Substitutions in a minibinder against a Flavobacteriales histidine kinase

The target is a histidine kinase from Flavobacteriales, possibly a single domain of it.

Target sequence: MTQNQAQSLLEKLHNLDNLSGKALQEAVVQLLDQEVAYFNWTGFYFMNDAAKQLEIGPYVGAYTDHTVIPYGRGICGQVAVSGMTFEVPDVNAQDNYLACSLETKSEIVVPMYKGEVLVGQLDIDSHKINPFTEEDHEVLNKVVEFVAARLD

Starting binder: LSRRDLRVTLEPDPDRPDFILAIHRHGSRSVELSFPADDDGKPLSIGDISAAGLELIIEKADEFRRRLEQ

Computed backbone of the complex, before any changes:
């Protein structure tokens, strides 16, 4: 996204400061989907360390059966283990990609920390090849920080 | 010091049947690993990185952070 789009998105995010928990997560995935044309599937996953799995939270986009993802499995499962943002610029170069839809061409998964604790992640699929920028990554880090501070 | 500033990309190598793992922080980029093509000459699937491969990615990310702190 452009710096002007980033500025507008963050202003709208901060106007959600009266929300928390699931209501905030629902509002955030709607905001991201509406404001960024190449964010075509946007959803949260949350850590379940006892079960060693991610569990789907609120999302916008195509229906998915990937409601539980084991740690280490796929891009989301690898972010759960590594605690780092993973980006796949072109999923069509892959044989066994876990796609929510056939139109998915790229993915970014951003870890969500509360303090030093990895509590979840934000998963974004795009219908465009290599659409995600450094500005996108910086904005998405601020989004997950805002949500993590307001989980309850 | 935190991993939250790091972004890992897996990209096809334009010159070889390999994937390049690149690690990014605030516009700095380091190419850290090359993943060879499989027996059929195809790039490895990102979703199929082994536990050992993932540990190596984490180690390379930690090295990159240390270099940036110099």
């Amino acid at each position: 996204m452009t710096q002007n789009q980033a500025q507008s998105l963050l202003e709208k995010l901060h106007n959600l400061d009266n929300l928390s928990g699931k209501a905030l997560q629902e509002a955030v995935v709607q905001l991201l989907d509406q404001e960024v044309a190449y964010f075509n599937w946007t959803g949260f996953y949350f850590m379940n360390d006892a079960a060693k799995q991610l569990e789907i939270g609120p999302y916008v986009g195509a229906y998915t059966d990937h409601t539980v993802i084991p740690y280490g499995r796929g891009i989301c499962g690898q972010v759960a283990v590594s605690g780092m943002t993973f980006e796949v610029p072109d999923v069509n170069a892959q044989d066994n990609y876990l796609a929510c839809s056939l139109e998915t061409k790229s993915e970014i998964v951003v870890p969500m920390y509360k303090g030093e604790v990895l509590v979840g992640q934000l998963d974004i699929d795009s219908h465009k090849i290599n659409p995600f920028t450094e500005e996108d990554h910086e904005v998405l880090n601020k989004v997950v920080e805002f949500v993590a501070a307001r989980l309850d | 010091l935190s991993r939250r500033d790091l972004r890992v990309t897996l990209e096809p190598d334009p010159d070889r049947p390999d994937f390049i793992l690149a690690i990014h922080r605030h516009g700095s980029r380091s190419v850290e690993l090359s993943f060879p093509a499989d027996d059929d000459g195809k790039p490895l699937s990102i979703g199929d990185i082994s536990a050992a491969g993932l540990e190596l990615i984490i180690e390379k990310a930690d090295e990159f952070r240390r270099r940036l702190e110099q």

All structures and binding outcomes described here come from computational prediction, and none has been measured.

1. The first variant combines D to K at position 38 with S to I at position 45, and it ranks far worse than the starting design. Both sites lie in a binder loop, where D38 makes no lasting target contact and S45 only grazes the target's N96 and Y97. The variant cannot be placed on the target with confidence, so there are no new contacts to read and neither substitution can be singled out.

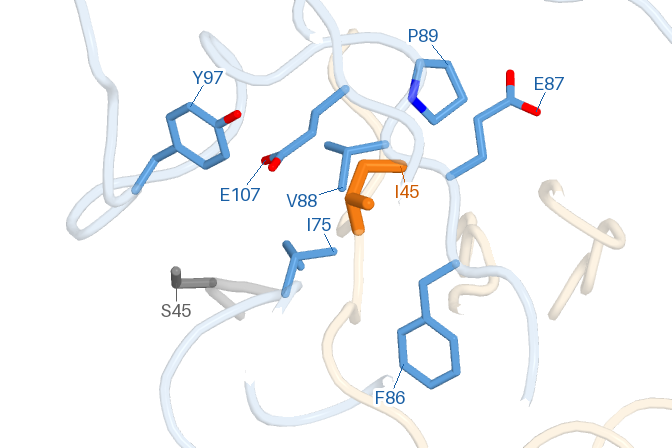
S to I at position 45, overlaid on the parent's pose near target I75, V88 and Y97, with the old side chain gray, the new one orange and target residues blue. Dashes in these pictures mark polar contacts in a single prediction; the text follows the consensus of the predictions, so the two can differ.

2. With K to H at position 42, predicted affinity is essentially unchanged. Neither side chain at this loop position holds a contact with the target, which probably explains the indifference. The starting design remains the parent.

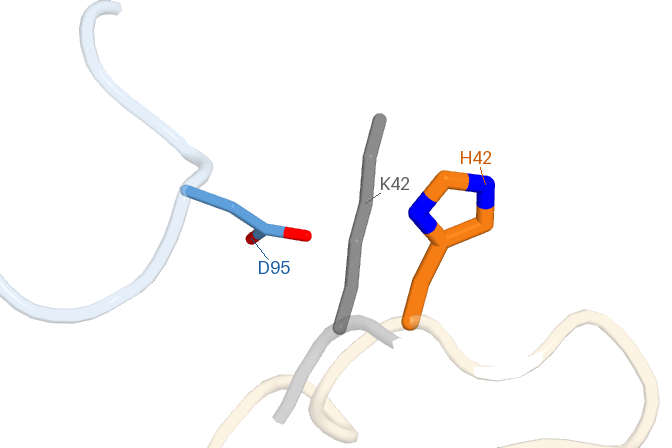
K to H at position 42 near target D95, with the old binder laid onto the new pose.

3. D to E at position 48 also ranks about level with the parent. The binder's loop residue D48 brushes target Q78 and N96, while the longer E48 keeps the charge and brushes only Q78. Binder R7 picks up packing on target E87, to no evident benefit, and the substitution is not kept.

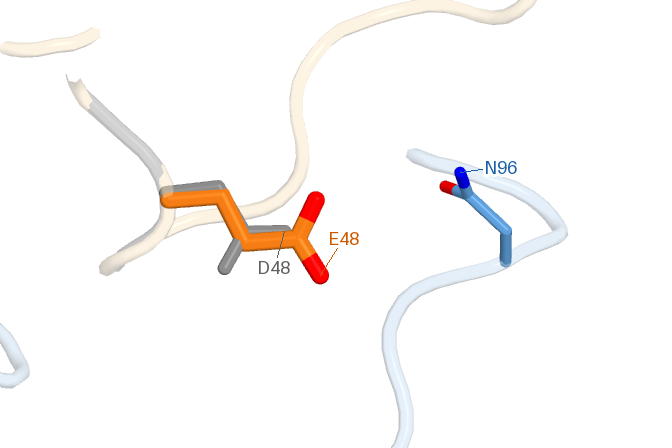
D to E at position 48, beside target N96.

4. R to N at position 4 comes with V to D at position 8, and predicted affinity falls steeply. In the parent, the loop residue R4 packs on target Y113, hydrogen bonds to the G115 backbone and forms a salt bridge with E116. V8, in the binder's first strand, pairs its backbone with target T85 and E87 and rests its side chain on M84 and F86. No reliable pose emerges for the variant. Losing the salt bridge and pushing a carboxylate onto a hydrophobic patch could each be responsible.

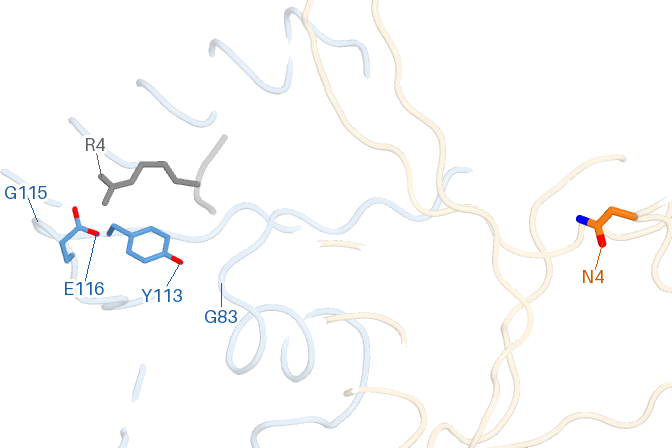
R to N at position 4, overlaid on the parent's pose near target Y113, G115 and E116.

5. I to P at position 46 ranks better and becomes the parent. In this binder loop, I46 packs on target I75, V88 and Q94. P46 keeps V88 and the backbone hydrogen bond to Q78, but trades I75 and Q94 for Y97, while binder L10 gains packing on V88. Proline restricts the backbone and sits well against aromatic rings, so it may steady the loop in a shape that suits this surface.

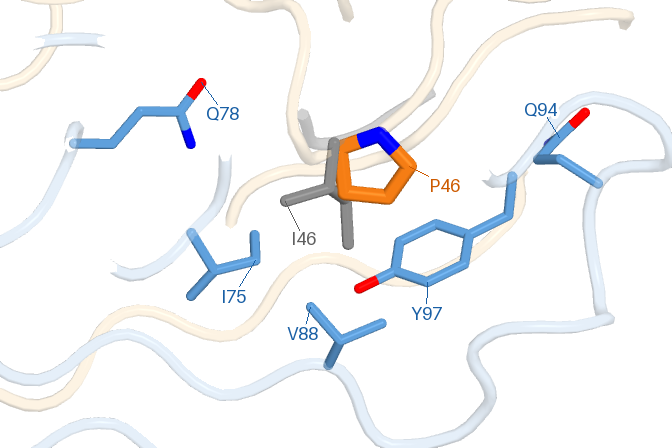
I to P at position 46, among target I75, Q78, V88, Q94 and Y97.

6. The next variant pairs P to Y at position 12 with D to Y at position 38. Predicted affinity rises sharply, and both substitutions are carried forward. In the first strand, P12 reaches only target A93, whereas Y12 covers A93 and Q94. Y38 lightly touches target Q94 and D95, where the aspartate had no stable contact, and the backbones of binder A37 and L44 now hydrogen bond to Q94. The binder seems to close around this target loop, though this variant cannot divide the credit between the tyrosines.

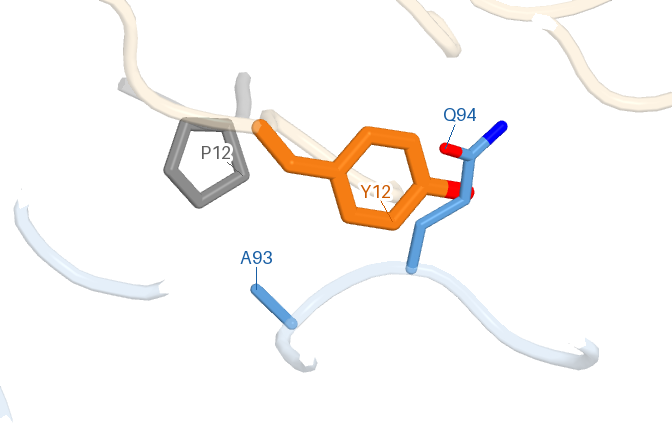
P to Y at position 12, beside target A93 and Q94.

7. R to E at position 3, together with L to E at position 54, ranks far worse. E3, in the N-terminal loop, still lies on target M84 but lacks the arginine's hydrogen bond to the S82 backbone. On the binder's helix, E54 retains the leucine's contacts with target Q78 and V81 but loses F86. Backbone hydrogen bonds from binder R4, P46 and G47 also disappear. A carboxylate is a poor donor at the first site and a poor hydrophobic partner at the second, so both may contribute.

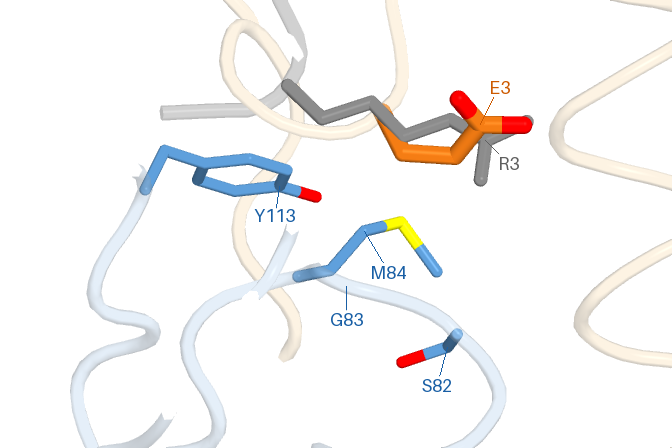
R to E at position 3, near target S82, G83, M84 and Y113.

8. Predicted affinity drops a long way with Y to R at position 12 and I to P at position 49. R12 touches target A93 but no longer Q94, and binder A37 loses its hydrogen bond to Q94. In the loop, P49 still packs on target Q78 but lacks the backbone hydrogen bond that I49 makes there, as might be expected of a residue with no amide hydrogen. The variant disturbs the hold on both glutamines, so the cause is unresolved.

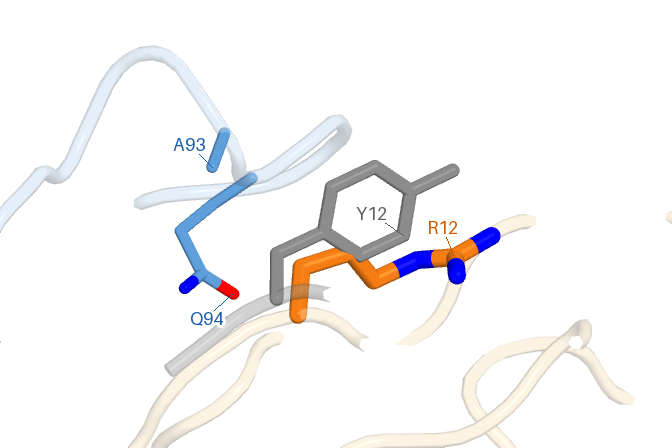
Y to R at position 12, beside target A93 and Q94.

9. S to T at position 45 ranks far worse on its own. The binder's S45 barely reaches target Q94, while T45 packs on Y97. Binder L21 and S50 gain contacts too, but the backbone hydrogen bonds from P46 to target Q78 and from G47 to target G74 are lost. A branched side chain probably shifts this loop, a reading that would also fit the isoleucine in the first variant.

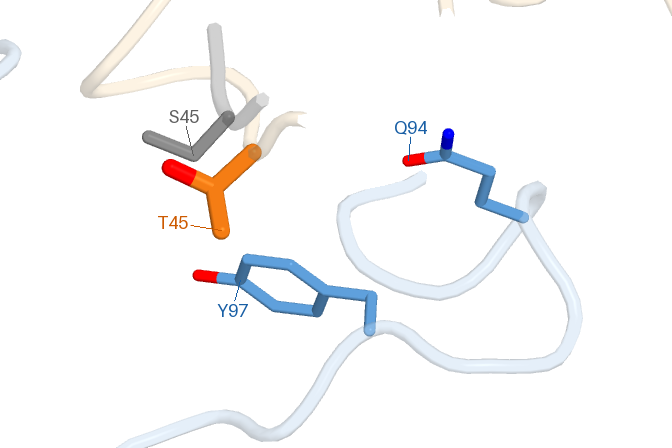
S to T at position 45, near target Q94 and Y97.

10. G to K at position 53 lowers predicted affinity. Neither residue at this helix position has a persistent target contact, yet the hydrogen bonding to target Q78 moves from the backbones of binder P46 and I49 to that of G47. The effect is presumably indirect, perhaps because a lysine needs room within the binder that glycine does not.

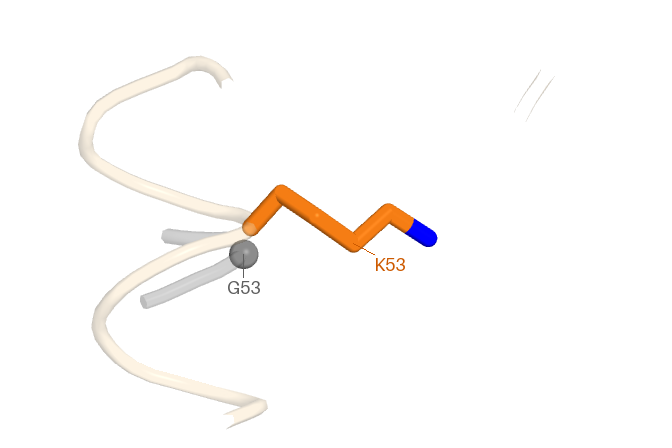
G to K at position 53, with no target residue close enough to draw.

11. Y to D at position 38 restores the starting residue, and the variant ranks far worse. The tyrosine's light touch on target Q94 and D95 goes, along with the backbone hydrogen bond from binder A37 to Q94. This isolates Y38 as important despite its slender contact. Its ring may position the neighboring backbone, and an aspartate may also be unwelcome near target D95.

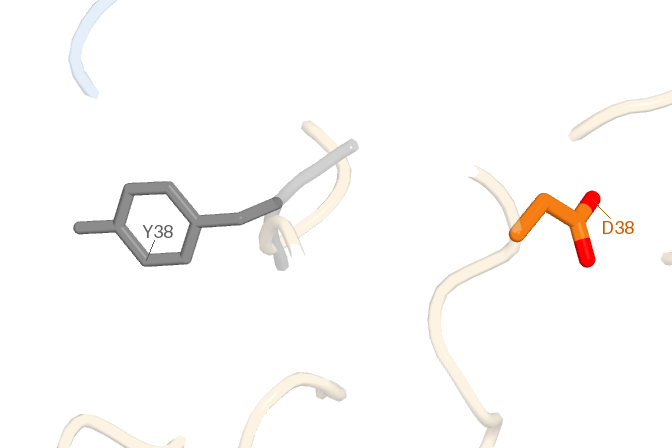
Y to D at position 38, with the old binder laid onto the new pose and no target residue close enough to draw.

12. G to L at position 47 brings a large fall in predicted affinity. The binder's G47 makes a backbone hydrogen bond with the backbone of target G74. L47 instead packs on I75 and Y97 and bonds to Q78, while binder L10 loses target F86, E11 loses P89 and P46 loses its bond to Q78. The added bulk appears to wedge the loop and first strand out of their seats.

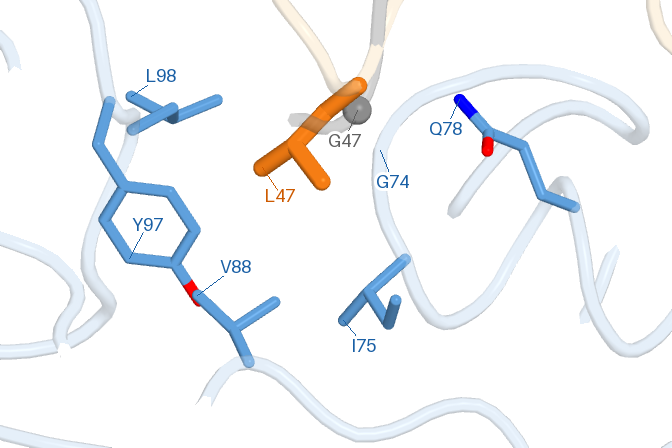
G to L at position 47, among target G74, I75, Q78, V88, Y97 and L98.

13. R to E at position 3 returns, now with F to L at position 19, and ranks far worse. In the parent, R3 engages target S82 and M84, and F19, on the second strand, packs against target Q94. The variant's placement is too uncertain to show what replaces these contacts. Both variants carrying E3 fare badly, which casts suspicion on the charge reversal, although it is never tested alone.

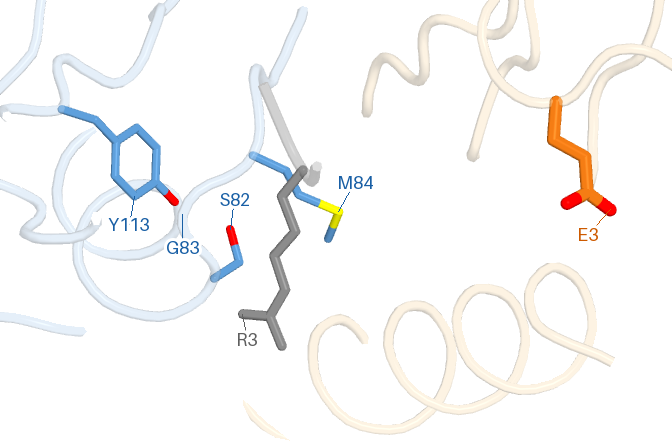
R to E at position 3, overlaid on the parent's pose near target S82, M84 and Y113.

14. Under D to S at position 48 and I to S at position 49, predicted affinity falls heavily. S48 gives up the aspartate's faint contact with target Q78. S49 abandons the isoleucine's packing and backbone bond at Q78 and instead hydrogen bonds to target R73. Further off, binder A37 and L44 release target Q94, and L6 leaves M84. The new polar contact seems poor compensation for a loosened loop.

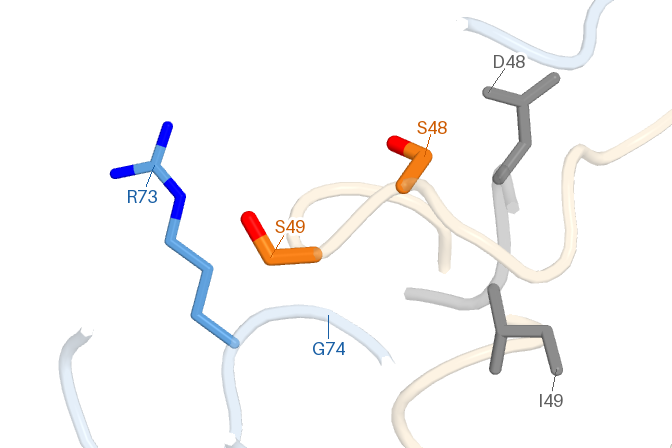
D to S at position 48 and I to S at position 49 near target R73 and G74, with the old binder laid onto the new pose.

15. Y to P at position 12 with I to V at position 58 ranks worse. P12 keeps target A93 but loses Q94, while V58, on the helix, packs on target S82 as the isoleucine does. A new backbone hydrogen bond from binder G27 to target E134 does not make up the difference. The contacts point to the missing tyrosine, though the smaller valine could share the cost.

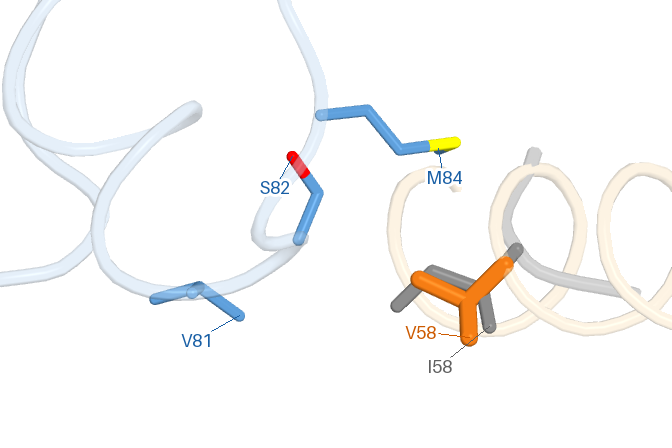
I to V at position 58, near target V81, S82 and M84.

16. L to E at position 10 reduces predicted affinity. This first-strand residue keeps its backbone pairing with target E87 but no longer packs on F86, and hydrogen bonding to target Q78 again shifts from binder P46 and I49 to G47. Since the pairing survives, the likely penalty is a charged group against a hydrophobic surface.

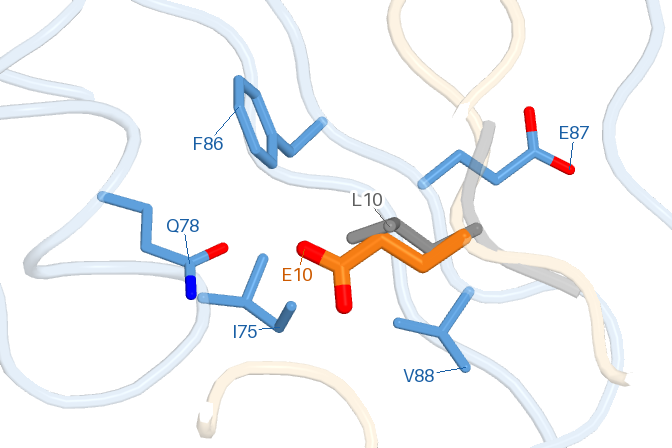
L to E at position 10, among target I75, Q78, F86, E87 and V88.

17. R to S at position 7 and L to V at position 10 leave the ranking about where it is, and the parent stays. S7 retains packing on target T85 but loses H137 and the salt bridges to E87 and E134. V10 preserves the strand pairing and packs on both F86 and V88 of the target. Either the R7 salt bridges are worth little, or the valine offsets their loss.

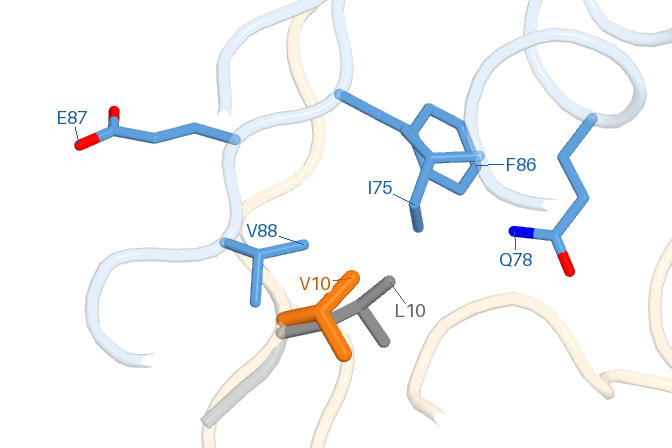
L to V at position 10, among target I75, Q78, F86, E87 and V88.

18. When L to V at position 10 accompanies L to P at position 54, the variant ranks worse. V10 makes the same contacts as in the previous variant, but P54 touches only target V81, giving up Q78 and F86. The proline is the likelier cause, since it removes packing and may distort the binder's helix.

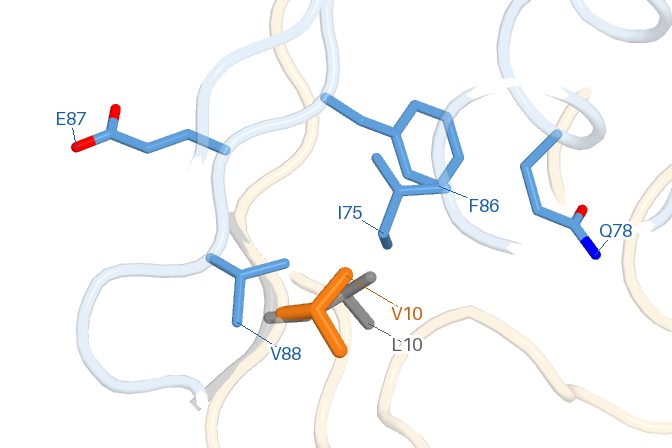
L to V at position 10, with target F86, E87 and V88 and nearby I75 and Q78.

19. H to I at position 24 comes with R to E at position 67. Predicted affinity rises, and this variant becomes the parent. Neither position, on the second strand and the helix respectively, has a steady target contact before or after. Elsewhere, binder D48 gains a salt bridge with target R73, G47 bonds to the I75 backbone and T9 moves from E87 to P89, while R4 loses its bond to N141 and E11 leaves P89. Isoleucine's preference for strands or the altered charge might help, but the contacts do not say which substitution matters.

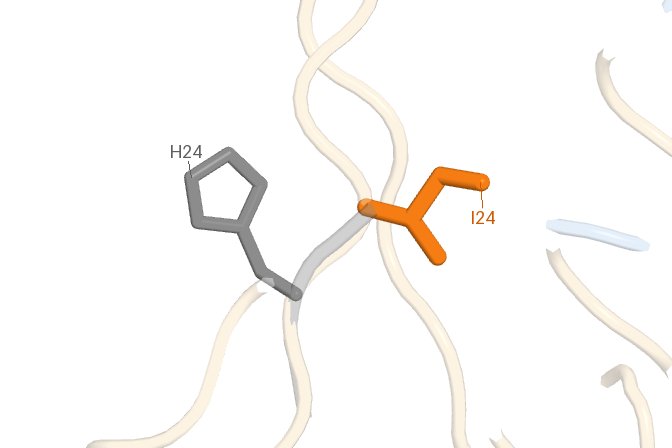
H to I at position 24, with the old binder laid onto the new pose and no target residue close enough to draw.

Variant 19 is the best design overall. It carries Y12, I24, Y38, P46 and E67, ranks far better than the start and has a confidently predicted interface.

Final binder: LSRRDLRVTLEYDPDRPDFILAIIRHGSRSVELSFPAYDDGKPLSPGDISAAGLELIIEKADEFRRELEQ

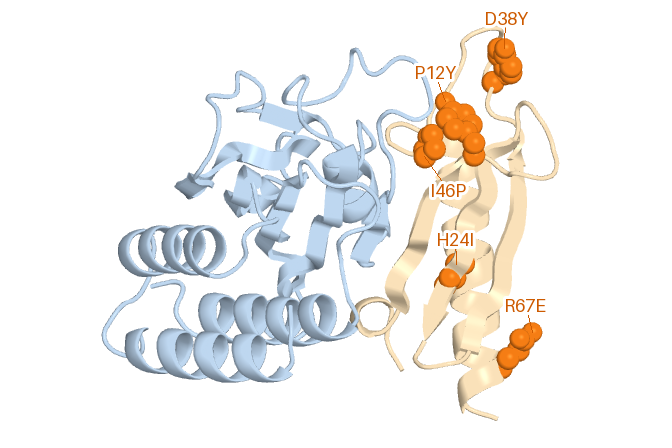
The final complex, with the target pale blue, the binder pale orange and side chains that differ from the start as orange spheres.

The predictions favor a binder that pairs its backbone with the target's T85 to E87 strand and covers M84 and F86 with hydrophobic side chains. Binder L6, V8 and L10 do this from the strand, with valine apparently acceptable at position 10, and L54, I58 and A61 extend the packing from the helix onto target Q78, V81, S82 and M84. Arginines at binder positions 3 and 4 suit the target's S82 backbone and E116, though neither is tested alone, while R7 may be more negotiable. Around target Q94, the predictions favor tyrosine at binder position 38 and probably at 12.

Against target R73 to Q78, the favored binder loop has an unbranched S45, a rigid P46 and a minimal G47, followed by an acidic residue at 48 and probably isoleucine at 49. The things to avoid are added bulk at positions 45, 47 and 53 and carboxylates at 10 and 38. On the weaker evidence of paired substitutions, so are carboxylates at 3, 8 and 54 and proline at 49 or 54.